Designing a minibinder against a bacterial AAA family ATPase

Target, a bacterial AAA family ATPase (possibly one domain of it): MHLKSIKLRPEKYPTREHYPFTLPIFHQTKHLSLDTPVTFFVGENGTGKSTLLEALANACDIHIWRISGVIRYQVNCFEGQLHNYLTLEWSNGRVPGSFFGSEIFKDFANILDEWAVTDPGQLKYFGGKSLVTQSHGQSLMSYFRNRYQIKGIYLLDEPETALSPRSQLELLEILGTNSQAGHAQFVIATHSPILLACTGAKIYSFDHVPVCPIAYEETEHYQIYKNFLMNRKKSKETAPINGSDLHS

Starting binder: SLTKKEEKKKDEIKKFVFKYSNRKNSEEVIKLFKEKKGEEFKKILKEGDYIKLLFLVMDYVEEYYRNQ

Computed backbone of the complex, before any changes:
Amino acid sequence: MHLKSIKLRPEKYPTREHYPFTLPIFHQTKHLSLDTPVTFFVGENGTGKSTLLEALANACDIHIWRISGVIRYQVNCFEGQLHNYLTLEWSNGRVPGSFFGSEIFKDFANILDEWAVTDPGQLKYFGGKSLVTQSHGQSLMSYFRNRYQIKGIYLLDEPETALSPRSQLELLEILGTNSQAGHAQFVIATHSPILLACTGAKIYSFDHVPVCPIAYEETEHYQIYKNFLMNRKKSKETAPINGSDLHS
Amino acid sequence: SLTKKEEKKKDEIKKFVFKYSNRKNSEEVIKLFKEKKGEEFKKILKEGDYIKLLFLVMDYVEEYYRNQ
């Protein structure tokens, strides 16, 4: 483990009138313990999980690769300031890391497609389609396997949006292997019931004020999918619900 | 000397670094990248693993600015 805790300092916030400092969750959440190698942030959009994850990246000196940070800050200069009010406690000093978001792959894919147009002979070898499109899932898994073998702290913002369910199972294995080996620490904002099933992980819910730990089975997405799949099974076995169907 | 294809790829790396890093000295970091990682870049490009290529650039750029 590298990062032990995050302390928020609401007594030092520059305002209460502008996002993200308007959110009660950032005023009432004082401390998050990261006492497991994998920590998940869950909650509905707009509750602050991505905002805290990005503030953590900035506090760790981890660059966030995206196109439009300048535009957001011009509209709301406070949006990029939360990291100034975090205090990080490290076990054995700071470690390097990375931030994964799906936006960068969309933009880089456009660059690679442009390269393929200027070199059409190379495109012919790969079936006349974008190389990123043809091997995106395998190349992305290869990156995760190689990058997460390096000692560090790794922040992932909704990685499931770029991944099929099968690829999410592969990422789950990568997270388990590298976290149990002890060199990699993960903090992941996600809705995926597959990723959230990571053994031994701590789950923090942003649907509570203050942020609090919850069990995997208490996550909203797990409950929604479980109930949907169970109801689908009941509909196939018995059309109406009655008292005689006690063992399904 | 660089071919037309190599000059275009240099320009695309420079555009990517500038657009997404929002950091000064992008020309210097691209020059040093070509000197330090240019052979590895060409090798990965020939292999066709463009995700690995992206992360080679990103890792170097982050390391450069971390050591400033």

All structures and binding outcomes here are computed predictions, and none has been measured in an experiment.

1. Q: What do K19R in the binder's helix 1 and G48S in a loop do to the starting design? A: They give a predicted loss. K19 lies against target I67, while G48 has no steady partner. The variant cannot be placed reliably on the target, so the cause is unclear, and the start remains the running best.

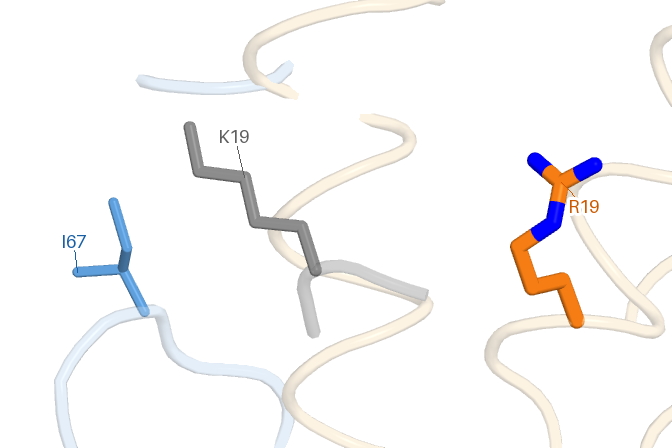
K19R beside target I67, with the variant overlaid on the earlier pose, the old side chain gray, the new one orange and the target blue. In every panel, a dashed line is a polar contact in that particular model; the text follows the consensus of the predictions, so the two can differ.

2. Q: How does the binder fare with Y20T in helix 1 and M58F in helix 3? A: It is a poorer predicted binder, with an uncertain pose. Y20 touches target W65, R66 and I67 and hydrogen-bonds to D107, while binder M58 meets target W65 and I104. Threonine may be too short to replace the ring, or phenylalanine too rigid to replace methionine.

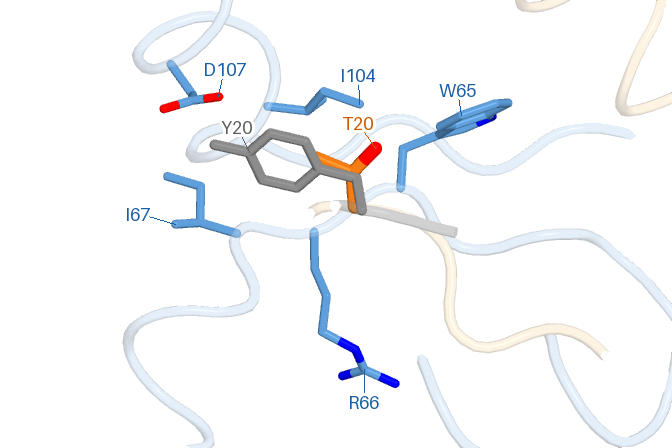
Y20T with target W65, R66, I67, I104 and D107.

3. Q: What follows from I51Q and F55Y, both in helix 3? A: The pair is inferior by the score. I51 rests against target S139, and F55 against target F105 and Y143. Both substitutions add polarity, which may disturb hydrophobic packing, but there is no dependable pose to check.

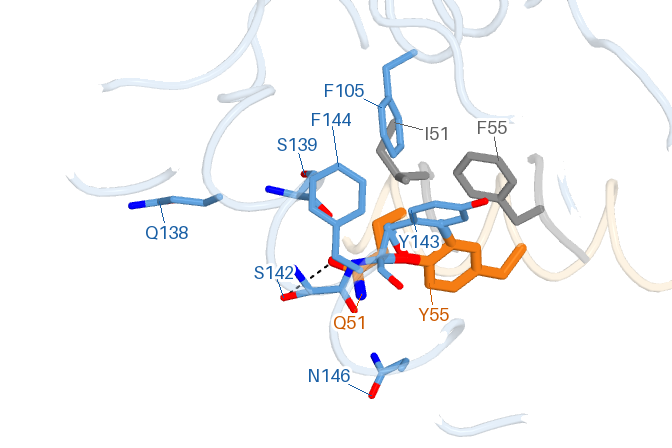
I51Q and F55Y near target F105, S139 and Y143.

4. Q: What about L54V and F55R in the same helix? A: The result is a predicted loss, and the start stays in place. L54 and F55 face aromatic target residues: F108 for the first, F105 and Y143 for the second. A shorter side chain or a charge plausibly suits these rings poorly, though the variant's placement is unresolved.

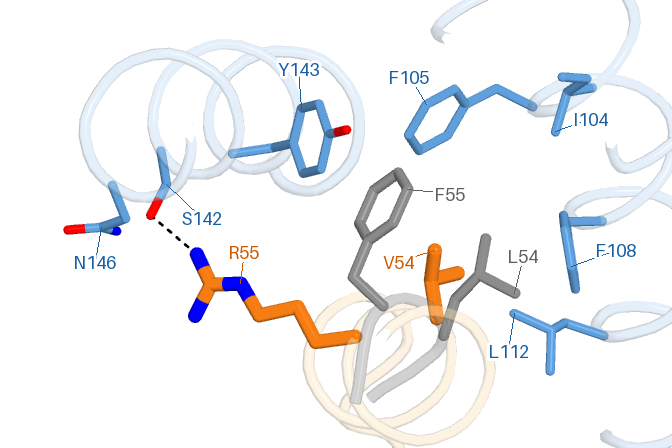
L54V and F55R near target F105, F108, L112 and Y143.

5. Q: How do K9R in helix 1 and E39K in helix 2 affect the design? A: They bring a predicted gain and are both carried forward. R9 keeps the lysine's contact with target W115 and adds a hydrogen bond to T118, while binder position 39 has no steady contact before or after. Binder Y20 also gains target E103, and binder N22 reaches target R66. Arginine's longer reach may help, but this round does not isolate it.

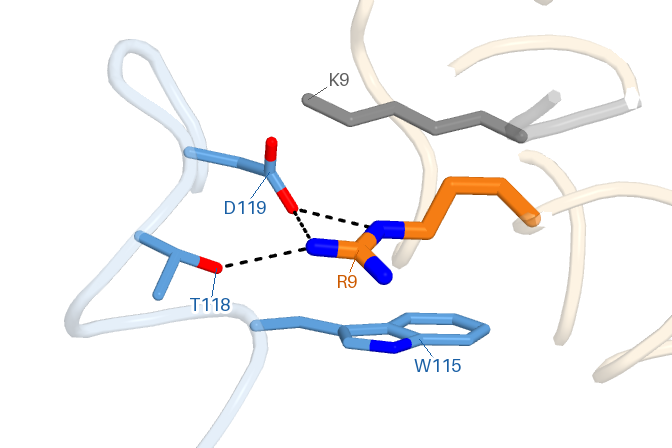
K9R with target W115, T118 and D119.

6. Q: What happens with K19L in helix 1 and G48P in a loop? A: The variant is a far poorer predicted binder and has no reliable pose. In the running best, K19 touches target I67 and forms a salt bridge with D107, and binder G48 makes a backbone hydrogen bond to target Q122. Leucine removes the charge and proline restricts the backbone, so either could be costly.

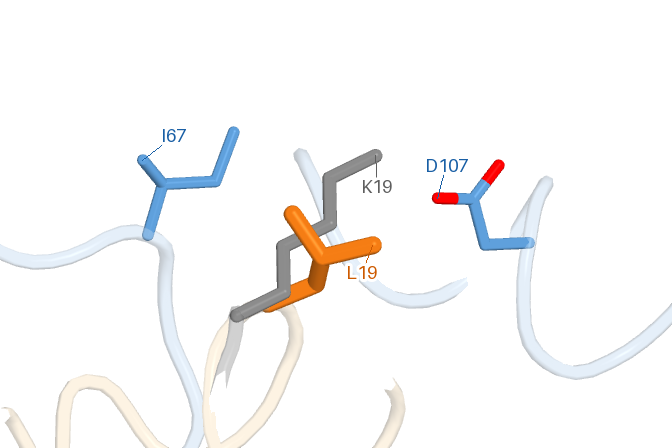
K19L overlaid on the earlier pose, with target I67 and D107.

7. Q: What does K15E in helix 1 do alone? A: It is superior by the score and joins the running best. Neither side chain contacts the target steadily, but the pose shifts. Binder I13 and Y50 reach target F108, and binder S21 meets target W65. R9's bond to target T118 and K19's salt bridge disappear, as does binder E12's close approach to the like-charged target E114. The benefit appears to be indirect.

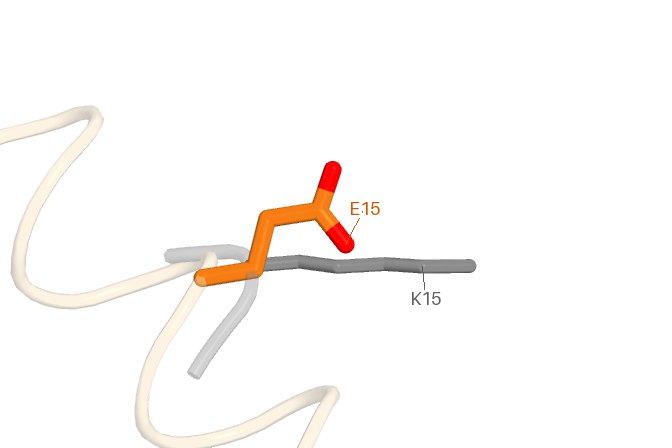
K15E with the old binder overlaid on the new pose and no target residue near enough to draw.

8. Q: How does Y50I in helix 3 compare with the running best? A: It produces a large predicted loss. Y50 spans target F108, L112 and W115, whereas I50 keeps only L112 and W115. In the shifted pose, binder I13 also loses target F108, and binder E12 again approaches target E114. This patch seems to favor a broad ring over a small branched side chain.

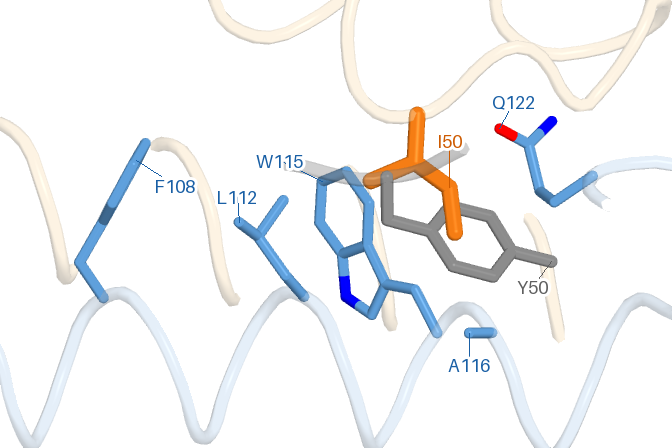
Y50I with target F108, L112, W115 and A116.

9. Q: What comes of E12Y in helix 1 and S21M in the following loop? A: By the score, the design is far inferior. Y12 still lies against target W115, but its hydrogen bond goes to T118 instead. M21 keeps target W65 but lacks S21's backbone bond to target H63. The pose moves, and binder K5 loses its salt bridge with target D119. Added bulk at either site may displace helix 1.

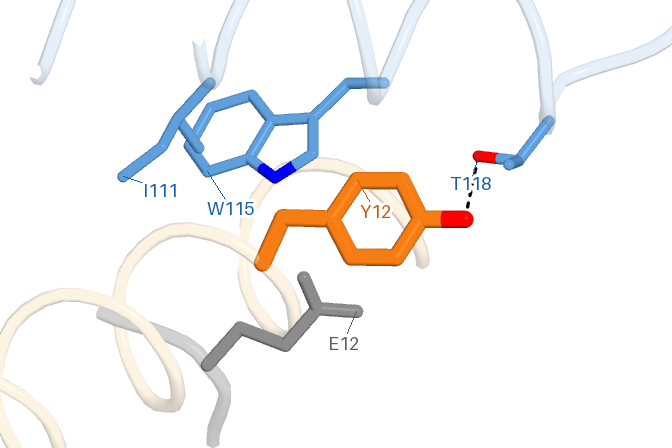
E12Y with target I111, W115 and T118.

10. Q: What is the effect of N22D in the loop after helix 1 with L54E in helix 3? A: A large predicted loss follows, without a trustworthy pose. N22 only grazes target R66, while L54 sits against target F108. Burying a carboxylate beside that ring is the likelier problem, although the substitutions come together.

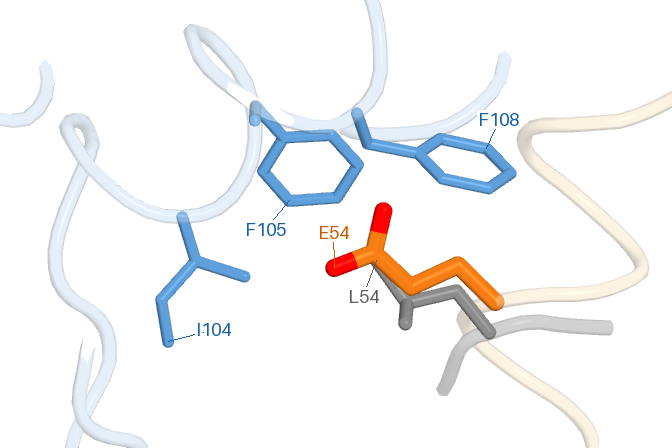
L54E with target I104, F105 and F108.

11. Q: What is the effect of N22D with K24V in the same loop? A: This is a better predicted binder and becomes the running best. Where N22 brushes target R66, D22 hydrogen-bonds to target S68 and the G69 backbone. V24 lightly touches target H63, whereas K24 has no steady partner. The pose shifts, restoring R9's bond to target T118 and K19's bridge to target D107, though binder I13 leaves target F108. Aspartate, a good hydrogen-bond acceptor, may anchor the loop, but V24 could contribute too.

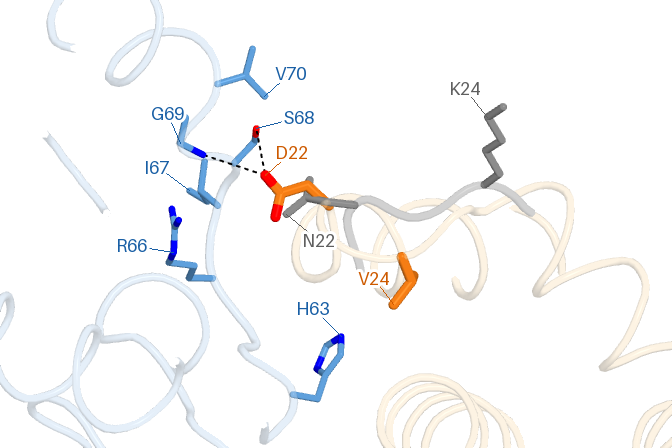
N22D and K24V with target H63, R66, S68 and G69.

12. Q: How do the loop substitutions D22N and R23K fare? A: They are inferior by the score. N22 still touches target S68 but lacks the hydrogen bonds to S68 and G69. K23 keeps R23's bond to target N58 and avoids its close approach to the like-charged target R66. The missing bonds may matter, but either substitution could be responsible.

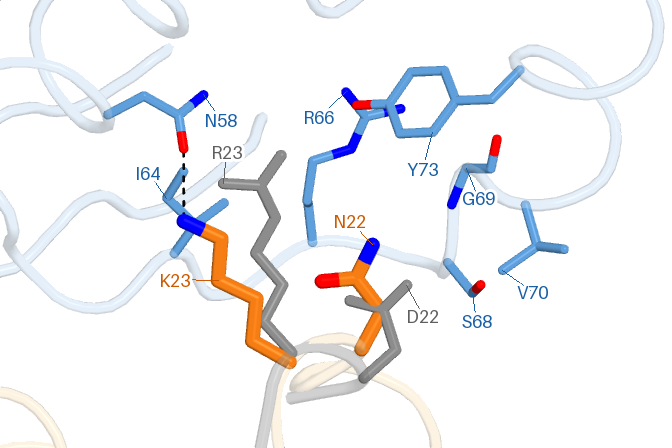
D22N and R23K with target N58, R66, S68 and G69.

13. Q: And R23K by itself? A: It gives a predicted loss. Here K23 has no steady contact, so the bond to target N58 goes along with the possible repulsion from target R66. Arginine seems better suited, though that bond cannot be the whole explanation, since the previous round keeps it and also loses.

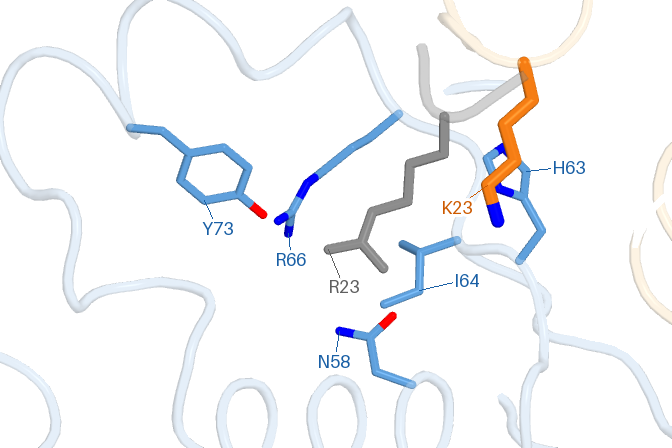
R23K with target N58, H63 and R66.

14. Q: What do N25D in the loop and K36E in helix 2 do? A: They make a far poorer predicted binder. Neither position contacts the target steadily before or after, so local contacts do not explain it. Both make the binder more negative, and the pose shifts, breaking the bonds from binder K5 and R9 to target T118 and from binder K19 to target D107.

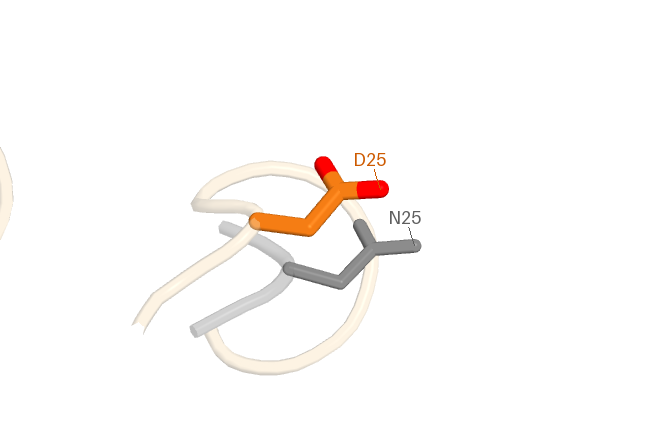
N25D with the old binder overlaid on the new pose and no target residue within drawing range.

15. Q: How does the design respond to M58L in helix 3? A: The predicted loss is large. M58 fits among target W65, F100 and F108, while L58 reaches only W65. Binder D22 and R23 also lose their bonds to target G69 and N58, respectively. A long, flexible side chain probably fills this aromatic pocket better than a branched one, which is also consistent with the round containing the rigid M58F.

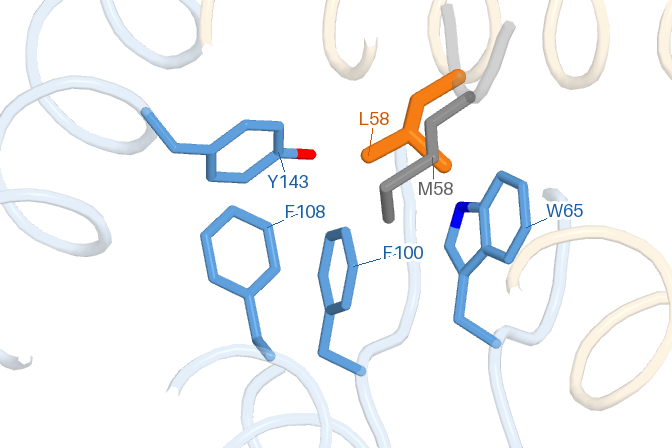
M58L with target W65, F100, F108 and Y143.

16. Q: What results from D22R and R23M in the loop? A: The variant is far inferior by the score, and its placement is uncertain. D22 bonds to target S68 and G69, and R23 to target N58. Reversing one charge near target R66 and removing the other plausibly disrupts this polar network.

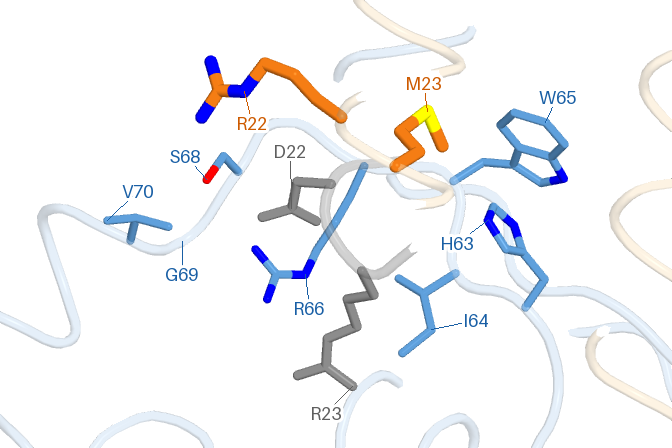
D22R and R23M overlaid on the earlier pose, with target H63, R66, S68 and G69.

17. Q: What does F55E in helix 3 do? A: It causes a large predicted loss, and no dependable pose emerges. F55 nestles against target F108, L112 and Y143, where glutamate would probably be a poorly compensated buried charge. The rounds containing F55Y and F55R fit the same preference for a nonpolar side chain.

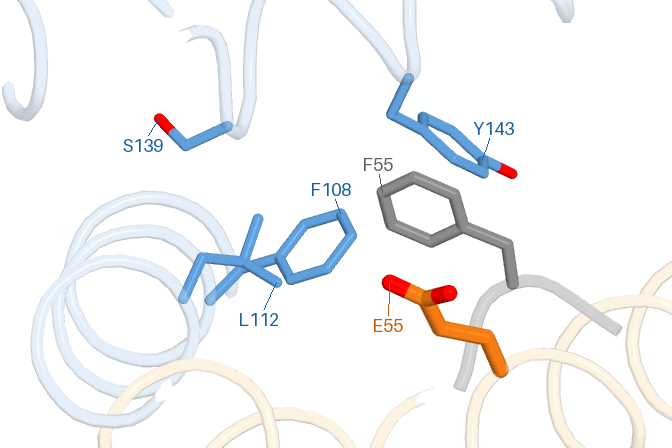
F55E overlaid on the earlier pose, with target F108, L112, S139 and Y143.

18. Q: How do I51V and E62D in helix 3 compare with the running best? A: They yield a far poorer predicted binder. V51 retains target L112, W115 and A116. D62 keeps the hydrogen bond to target W65 and the salt bridge with R147, but loses E62's packing against target H63 and W65. Binder D22 also loses its bond to target S68. Shortening either side chain may loosen the fit.

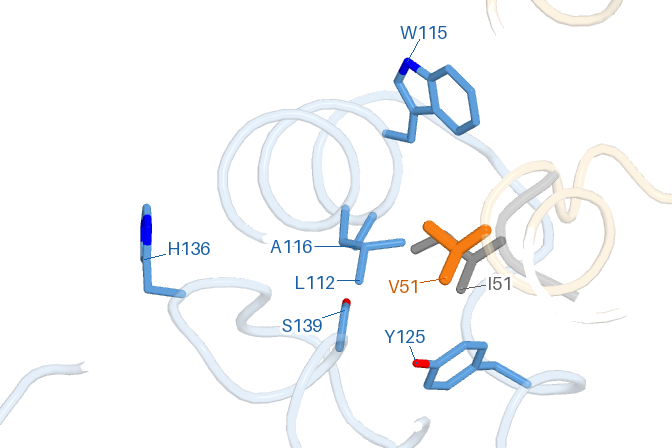
I51V with target L112, W115 and A116.

The best design overall comes from round 11 and carries K9R, K15E, N22D, K24V and E39K. It is a far better predicted binder than the start, and its interface is modelled with confidence.

Final binder: SLTKKEEKRKDEIKEFVFKYSDRVNSEEVIKLFKEKKGKEFKKILKEGDYIKLLFLVMDYVEEYYRNQ

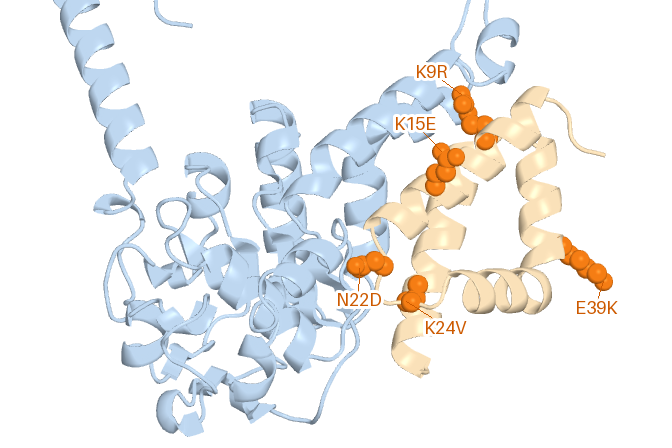
The whole final complex, with the target pale blue, the binder pale orange and the side chains that differ from the start as orange spheres.

The predictions favor a hydrophobic face on binder helix 3, set against target W65, F108, L112, W115 and Y143. The clearest preferences on the binder are a broad ring at 50, phenylalanine at 55 and flexible methionine at 58. Paired substitutions also support keeping I51, L54 and the full length of E62.

On helix 1, the favored design sets aromatic F16 and Y20 against target I104 and its neighbors, with positive R9 and K19 pairing with target D119 and D107. E15 is preferred to lysine despite having no steady contact. In the binder's loop, the predictions favor aspartate at 22, facing target S68 and G69, and arginine at 23, facing target N58.

They disfavor polar or charged groups on the hydrophobic face and shorter side chains at its packing positions. Even conservative substitutions, or changes of charge away from the interface, can carry a large predicted cost.